The starting design was an antibody Fv modeled against a DUF6171 family protein from Bacillaceae. Every complex and binding outcome described here was predicted by computation, not measured.

Target sequence: MTCRTCQQKKSFTVEEAAALVADQLALEPVLAEEETVSARLAICSACPSLTADHTCAHCGCFVVFRASLPDKRCPYPDGDRWQRL

Starting design: VH: QVQLQESGPGLVKPSETLSLTCTVSGGSTAFNDRSWIRQPPGKGLEWIGYISFIGRTKYNPSLKSRVTISVDTAKNQFSLNLNSVTAADTAVYYCARDGDDDDGGWLLIRSFGVWGQGTPVTVSS VL: DIVMTQSPLSLPVTPGEPASMSCRSSQSLATSDDINFFDWYLQKPGQSPQLLIYLNSKRASGVSDRFSGSGSGTNFTLKISRVEAEDVGVYYCMQHLRGPLTFGPGTKVDIK

Computed backbone of the complex, before any changes:
Amino acid sequence: MTCRTCQQKKSFTVEEAAALVADQLALEPVLAEEETVSARLAICSACPSLTADHTCAHCGCFVVFRASLPDKRCPYPDGDRWQRL
Amino acid sequence: QVQLQESGPGLVKPSETLSLTCTVSGGSTAFNDRSWIRQPPGKGLEWIGYISFIGRTKYNPSLKSRVTISVDTAKNQFSLNLNSVTAADTAVYYCARDGDDDDGGWLLIRSFGVWGQGTPVTVSS
Amino acid sequence: DIVMTQSPLSLPVTPGEPASMSCRSSQSLATSDDINFFDWYLQKPGQSPQLLIYLNSKRASGVSDRFSGSGSGTNFTLKISRVEAEDVGVYYCMQHLRGPLTFGPGTKVDIK
């Protein structure tokens, strides 16, 4: 028997996450090119550090948000997985 | 499972505006690019354009001056308007969402994993 | 625009035997990590297209392991290890590296 009231759910719905990411991206003066974002997200989709909440385990950011920032690097400990782009 | 369903008039007169709506059920498109694709009778597939999760649009240059894609998040819908239609715009129109059909609406790879069943549109007087 | 071409345009097949078809792109679809922004779709008679293979080598949910994609850059191959009657339809390749997103003309697969 599992106690439902003993576990607090702290995840975002996809709608809440999208709104948060959109709000944060609206503050950015420059976004990465669409092709760059797509390439970065393809790498993240195969990454073992991608969480079920679609954040990177190493920085805690939604991967869509971080991938959209032109000056950001992948925070993977063994090396920037976006560096080869 | 997320499902997409196109709706709109099946017959449109030349020079008028084609308006279609894609209704999303059983899931979300909030983190997705939402696309329209068409297929003229007996021919291949032509990408019309998309609207991204942040509201950016991109259109096929062949249609760019005539096309508008928009989203209504409250109704979980996105729409296509194509102005000044001619017989050449007769086609089956599909809406599509990127990502795998089993990803819960989070995967942002522009592979069309979820399609509507398509709606035929004829442009004729 | 990236132009996609497919060969053959018509592919008669025999159930139980292997089949293959190819797609070429006018520009490389690969990133430096060998990620190819290239998909295969099947449109069965009277149906919407369905995703079969994405990023060249990954099978979409529910797709039989009889389907496999290979190749890279500008040359891609879809293989069916053992053809079944349900495999009849038109197979489209598509690139999503650069806008506008473009499809190939299709390979129509029919039983002989």

Binder residues carry H: for heavy or L: for light and are numbered sequentially along each chain, not by an antibody scheme. Unprefixed residues belong to the target.

H:Phe31, H:Phe53 and H:Trp106 covered a hydrophobic patch around Val14, Ala17, Val21 and Val64. H:Tyr50, H:Lys58 and H:Arg110 gathered around Glu34, while CDR-H3 and CDR-L1 lay along the helix from Ser38 to Ser45. CDR-L1 also reached the target's C-terminal tail.

## Round 1

The outcome of H:Phe53→Leu + H:Arg110→Thr was a predicted loss of binding. The leucine touched Ala22 instead of Val21 and Val64, and the threonine traded a salt bridge with Glu34 for contact with Ser38. Poorer coverage of the valines may have contributed, though neither mutation was tested alone. Both were dropped.

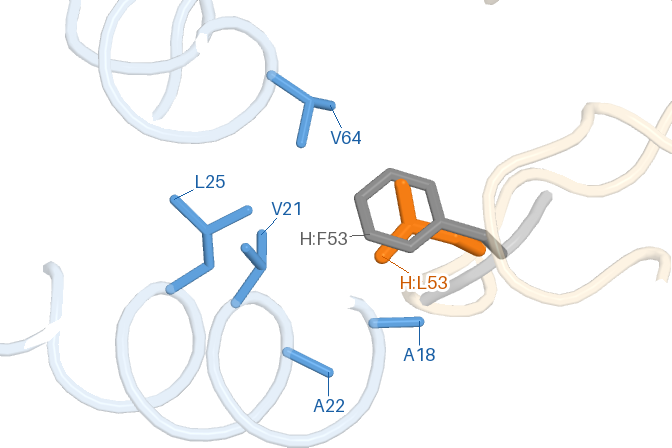
H:Phe53→Leu near Ala18, Val21, Ala22, Leu25 and Val64, with the old side chain gray, the new one orange and target residues blue. Throughout, dashed lines are the polar contacts of just the one model drawn; the text follows the consensus of the predictions, so the two can differ.

## Round 2

With H:Phe53→Val + H:Ile109→Asn, the binder was predicted to underperform the working design, which stayed unchanged. The short valine lost Val21 and only grazed Val64. Position 109 left Ser45 and hydrogen-bonded to Ser38, apparently too little to offset losses around the interface.

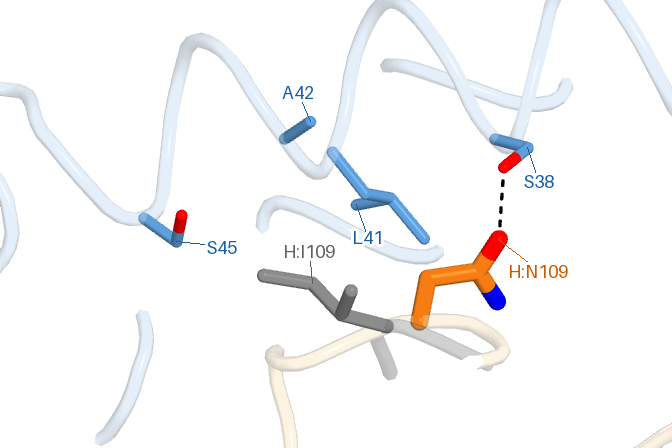
H:Ile109→Asn beside Ser38, Leu41, Ala42 and Ser45.

## Round 3

The H:Phe31→Asp + L:Ile35→Leu variant was a far weaker binder in the prediction and was discarded. It could not be placed reliably, so its contacts were unknown. The phenylalanine had rested among Val14, Ala17, Ala18, Val21 and Val64, where burying a carboxylate would probably be costly.

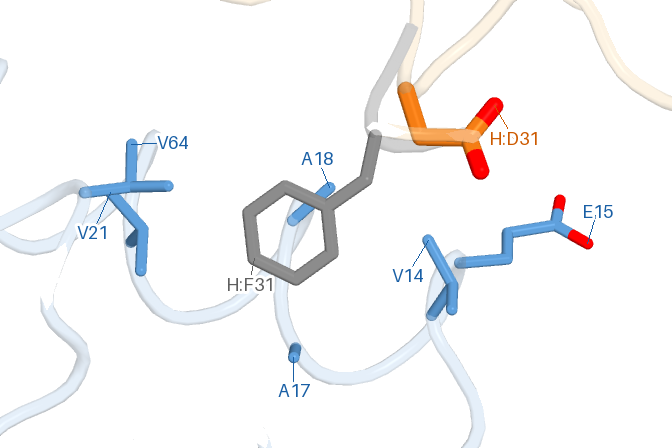
H:Phe31→Asp with Val14, Glu15, Ala17, Ala18, Val21 and Val64.

## Round 4

H:Ile109→Leu + L:Ser32→Pro brought no real change in predicted binding. The leucine lay against Leu41 and Ala42 instead of Ser45, and the proline kept a hydrogen bond to Arg84 through its own backbone. These looked like exchanges of comparable contacts, and neither mutation was kept.

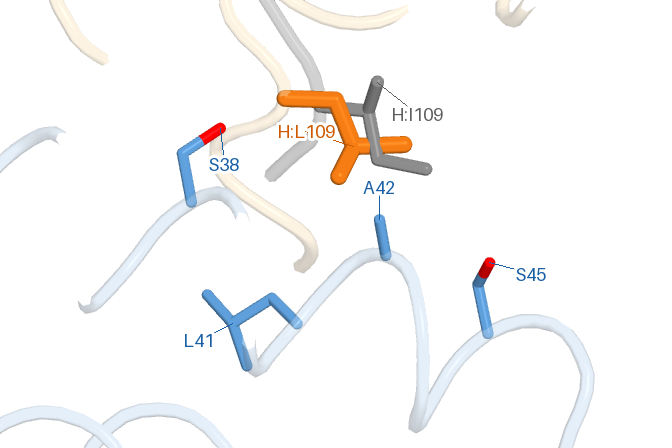
H:Ile109→Leu beside Ser38, Leu41, Ala42 and Ser45.

## Round 5

Modeled with H:Trp106→Asp + L:Ser32→Ala, the binder fell short of the working design and was set aside. The tryptophan had spanned Thr13, Val14, Ala17 and His54, whereas aspartate found no stable partner. The alanine still touched Arg84 but lost serine's hydrogen bond to its backbone, and the neighboring L:Asp33 lost its salt bridge there. Either site could have accounted for the decline.

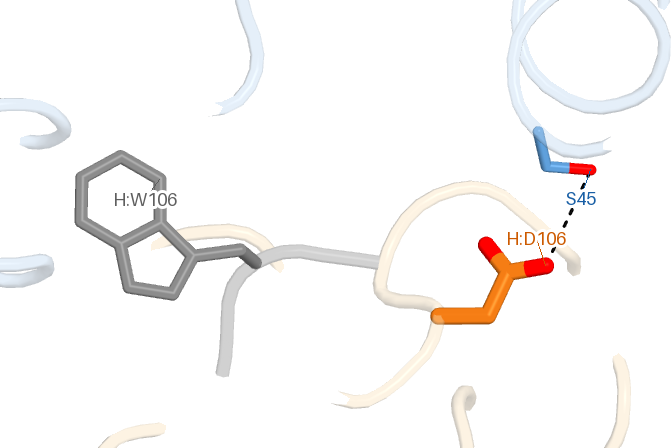
H:Trp106→Asp with Ser45, the old binder superimposed on the new pose.

## Round 6

The L:Ile35→Ser + L:Arg98→Asp variant was predicted to bind more weakly and was not kept. Serine gave up the isoleucine's hydrophobic contact with Ala42 and Ile43. The arginine had only brushed Glu35, and the aspartate made no lasting contact. Lost packing and a negative charge near an acidic surface were both plausible causes.

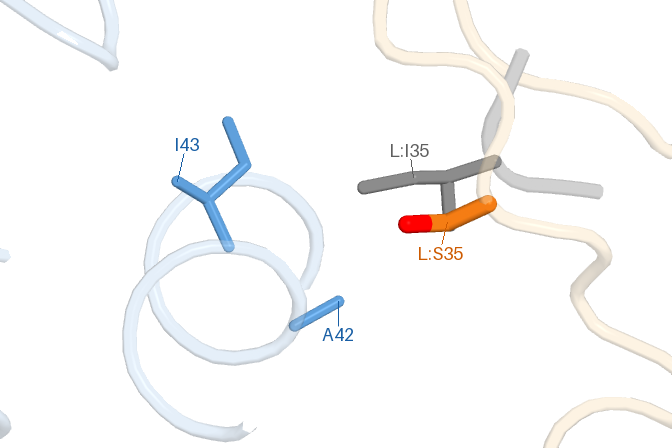
L:Ile35→Ser beside Ala42 and Ile43.

## Round 7

The outcome of H:Phe31→Tyr + L:Gly99→Phe was a predicted gain in binding, and both entered the working design. Glycine had scarcely reached Glu35, but the new phenylalanine lay against Glu34 and Glu35, whose methylene groups offer a surface for packing. The tyrosine met Glu15 and Ala18, covering less of the hydrophobic patch than its predecessor. This suggested a benefit from filling the space at L:99, although the pairing left the credit uncertain.

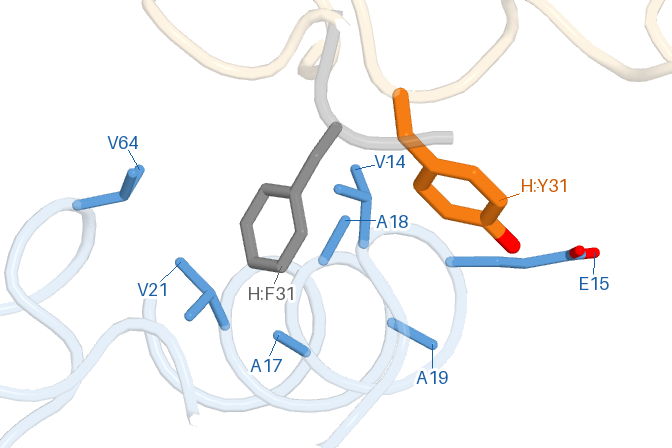
H:Phe31→Tyr among Val14, Glu15, Ala17, Ala18, Val21 and Val64.

## Round 8

With H:Ala30→Gly + L:Phe37→Leu, the binder was predicted to outperform the working design, and both were carried forward. Leucine preserved the ring's contacts with Ser38, Ala39 and Ala42. Glycine skimmed Val14, Glu15 and Ala18, where alanine had no longer held a contact, and H:Tyr31 settled onto Ala17, Val21 and Val64. A more flexible loop or a closer fit against the helix may have allowed that shift.

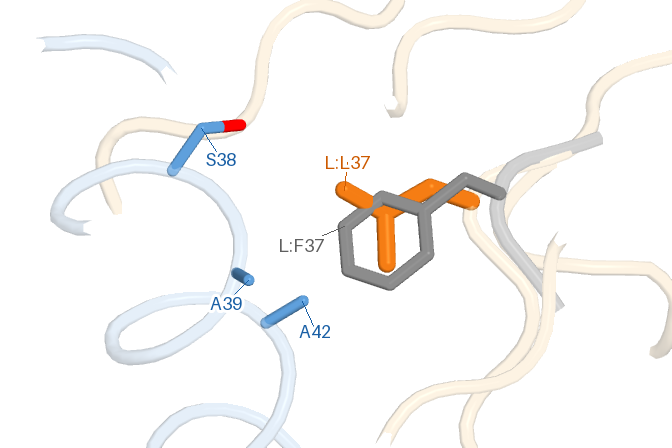
L:Phe37→Leu beside Ser38, Ala39 and Ala42.

## Round 9

The H:Arg56→Ser + H:Leu107→Thr variant was about level with the working design in computed binding and was not adopted. Serine replaced packing against Leu31 and Glu34 with a hydrogen bond to Glu34. Threonine lost the leucine's hold on Ser45, Leu50, His54 and Val63. The contacts did not readily explain why this cost so little.

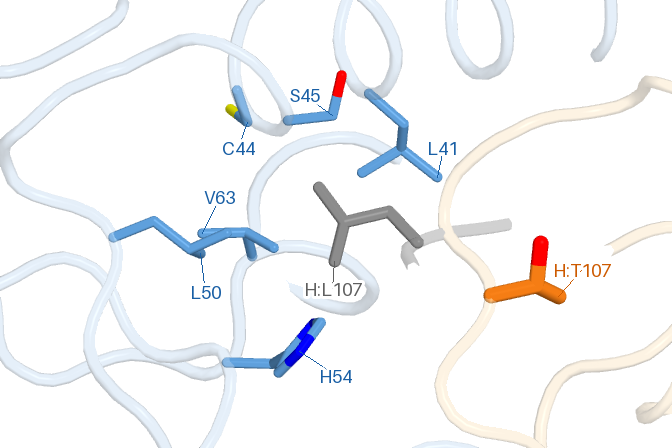
H:Leu107→Thr with Leu41, Cys44, Ser45, Leu50, His54 and Val63.

## Round 10

H:Ile109→Glu + L:Leu55→Lys produced a large predicted loss of binding, and both were dropped. No dependable arrangement of the complex emerged. Beforehand, L:Leu55 had rested on Ala42, while H:Ile109 had no persistent contact. New charges beside this largely nonpolar stretch of helix may have been hard to accommodate.

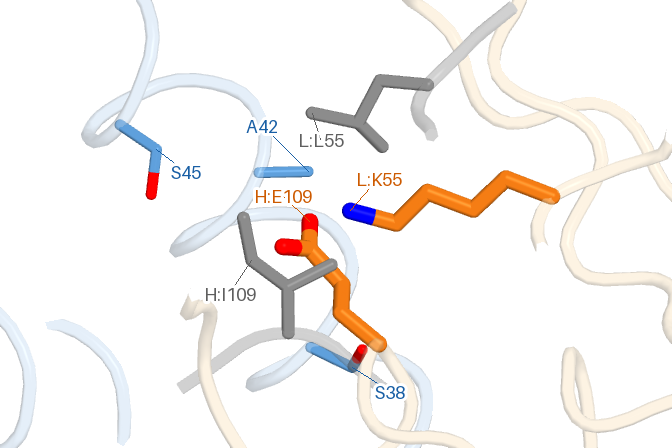
H:Ile109→Glu + L:Leu55→Lys with Ser38, Ala42 and Ser45.

## Round 11

Modeled with H:Leu107→Arg + L:Leu37→Phe, the binder underperformed the working design and was discarded. Arginine left the leucine's site around Leu50 and Val63 and only grazed Ser38, Leu41 and Val64, while H:Leu108 took over Ser45 and His54. The restored phenylalanine kept Ala39 and Ala42 but missed Ser38. Since vacating the H:107 site had been tolerated in round 9, arginine's charge and bulk or the reversal at L:37 seemed likelier causes.

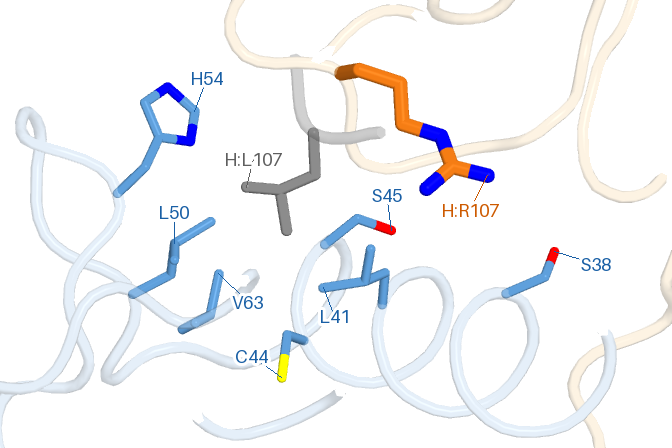
H:Leu107→Arg with Ser38, Leu41, Ser45, Leu50, His54 and Val63.

## Round 12

The H:Arg110→Phe + L:Ser32→Ala variant was essentially no different in predicted binding, so the working design stood. Phenylalanine exchanged the salt bridge and hydrogen bond with Glu34 for packing on Ser38. Alanine kept Gln83 but lost hydrogen bonds to the backbone of Arg81 and Trp82. These polar contacts appeared replaceable, perhaps because water competes for them.

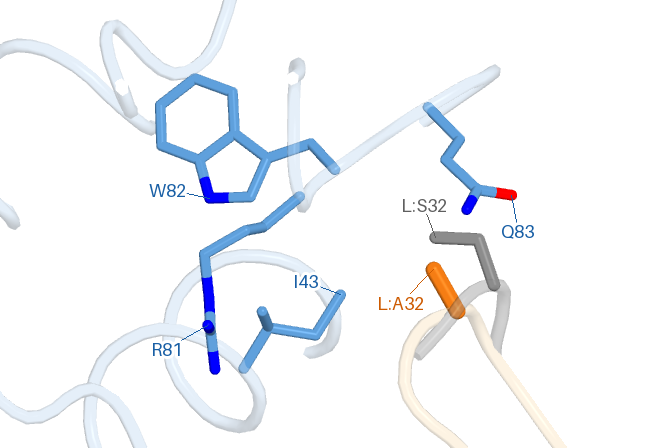
L:Ser32→Ala near Ile43, Arg81, Trp82 and Gln83.

## Round 13

The outcome of L:Leu37→Ile + L:Phe99→Met was a loss of predicted binding, and neither was retained. Isoleucine, which branches closer to the backbone, lost Ser38 and Ala39 and hardly reached Ala42. Methionine kept the packing and backbone hydrogen bond with Glu35 but lost Glu34. Both remained hydrophobic, pointing to shape as the problem.

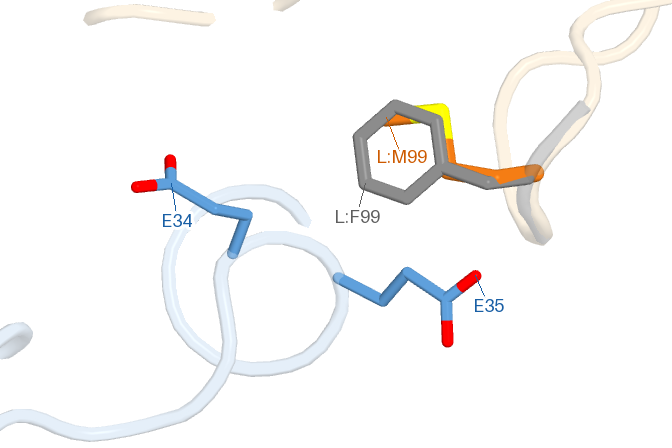
L:Phe99→Met beside Glu34 and Glu35.

## Round 14

With H:Arg110→Phe + L:Phe99→Leu, the binder was predicted to perform like the working design and did not replace it. The new ring lay on Glu34 and Ser38 in place of arginine's polar bonds. Leucine, like methionine, held Glu35 and lost Glu34, hinting that the decline in round 13 owed more to L:Ile37.

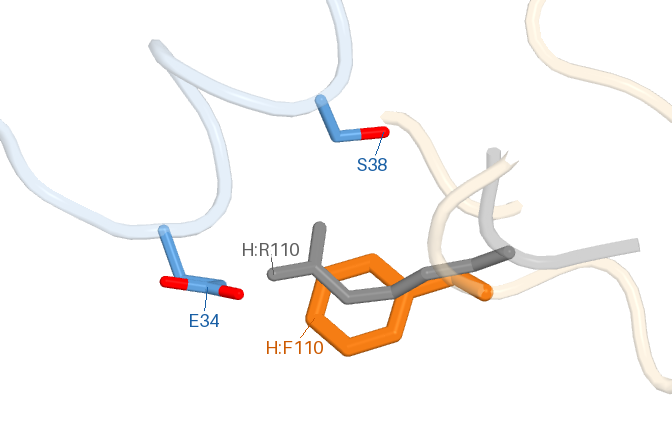
H:Arg110→Phe beside Glu34 and Ser38.

## Round 15

The H:Tyr31→Ile + L:Phe99→Arg variant was predicted to be a far weaker binder and was dropped. Isoleucine retained Ala18 and Val64 but lost Val14, Ala17 and Val21. Arginine gave up Glu34 and the backbone hydrogen bond to Glu35 while forming salt bridges with Glu33 and Glu35. Charge pairing apparently could not make up for removing both rings.

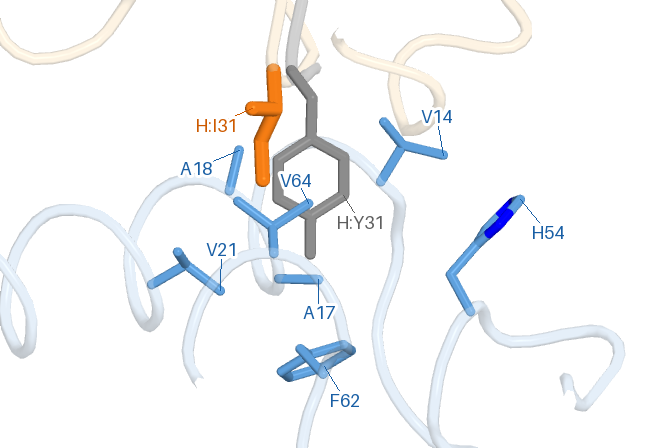
H:Tyr31→Ile among Val14, Ala17, Ala18, Val21, His54, Phe62 and Val64.

## What the predictions favored

The best design came from round 8 and carried H:Ala30→Gly + H:Phe31→Tyr + L:Phe37→Leu + L:Gly99→Phe. It was predicted to bind far better than the start, with a confidently modeled interface.

Final design: VH: QVQLQESGPGLVKPSETLSLTCTVSGGSTGYNDRSWIRQPPGKGLEWIGYISFIGRTKYNPSLKSRVTISVDTAKNQFSLNLNSVTAADTAVYYCARDGDDDDGGWLLIRSFGVWGQGTPVTVSS VL: DIVMTQSPLSLPVTPGEPASMSCRSSQSLATSDDINLFDWYLQKPGQSPQLLIYLNSKRASGVSDRFSGSGSGTNFTLKISRVEAEDVGVYYCMQHLRFPLTFGPGTKVDIK

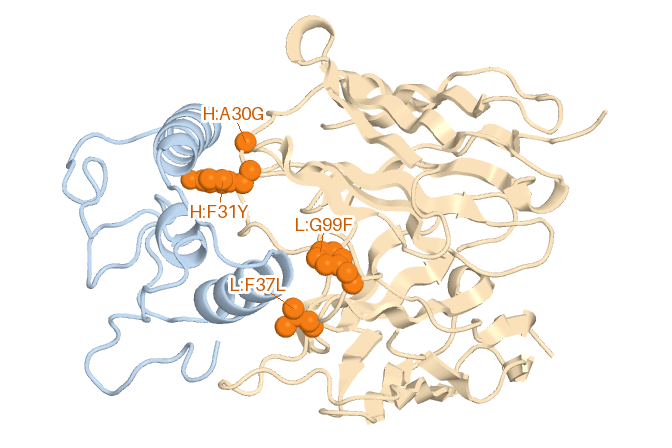
The final complex, with the target pale blue, the binder pale orange and side chains that differ from the start as orange spheres.

The predictions favored aromatic rings at H:31 and H:53 over the patch around Val21 and Val64, with glycine alongside at H:30. Along the Ser38 to Ile43 helix they favored fitted aliphatic side chains: isoleucine at L:35 and leucine at L:37 and L:55. Even beside the acidic Glu34 and Glu35, a bulky nonpolar residue, phenylalanine or leucine, suited L:99. H:56, H:107, H:110 and L:32 tolerated some uncharged replacements.

The changes to avoid, by these predictions, were shrinking the rings at H:31 and H:53, shortening L:35, altering the branching at L:37 and putting charges in place of hydrophobic interface residues. Because mutations always came in pairs, each preference for a single position remained an inference.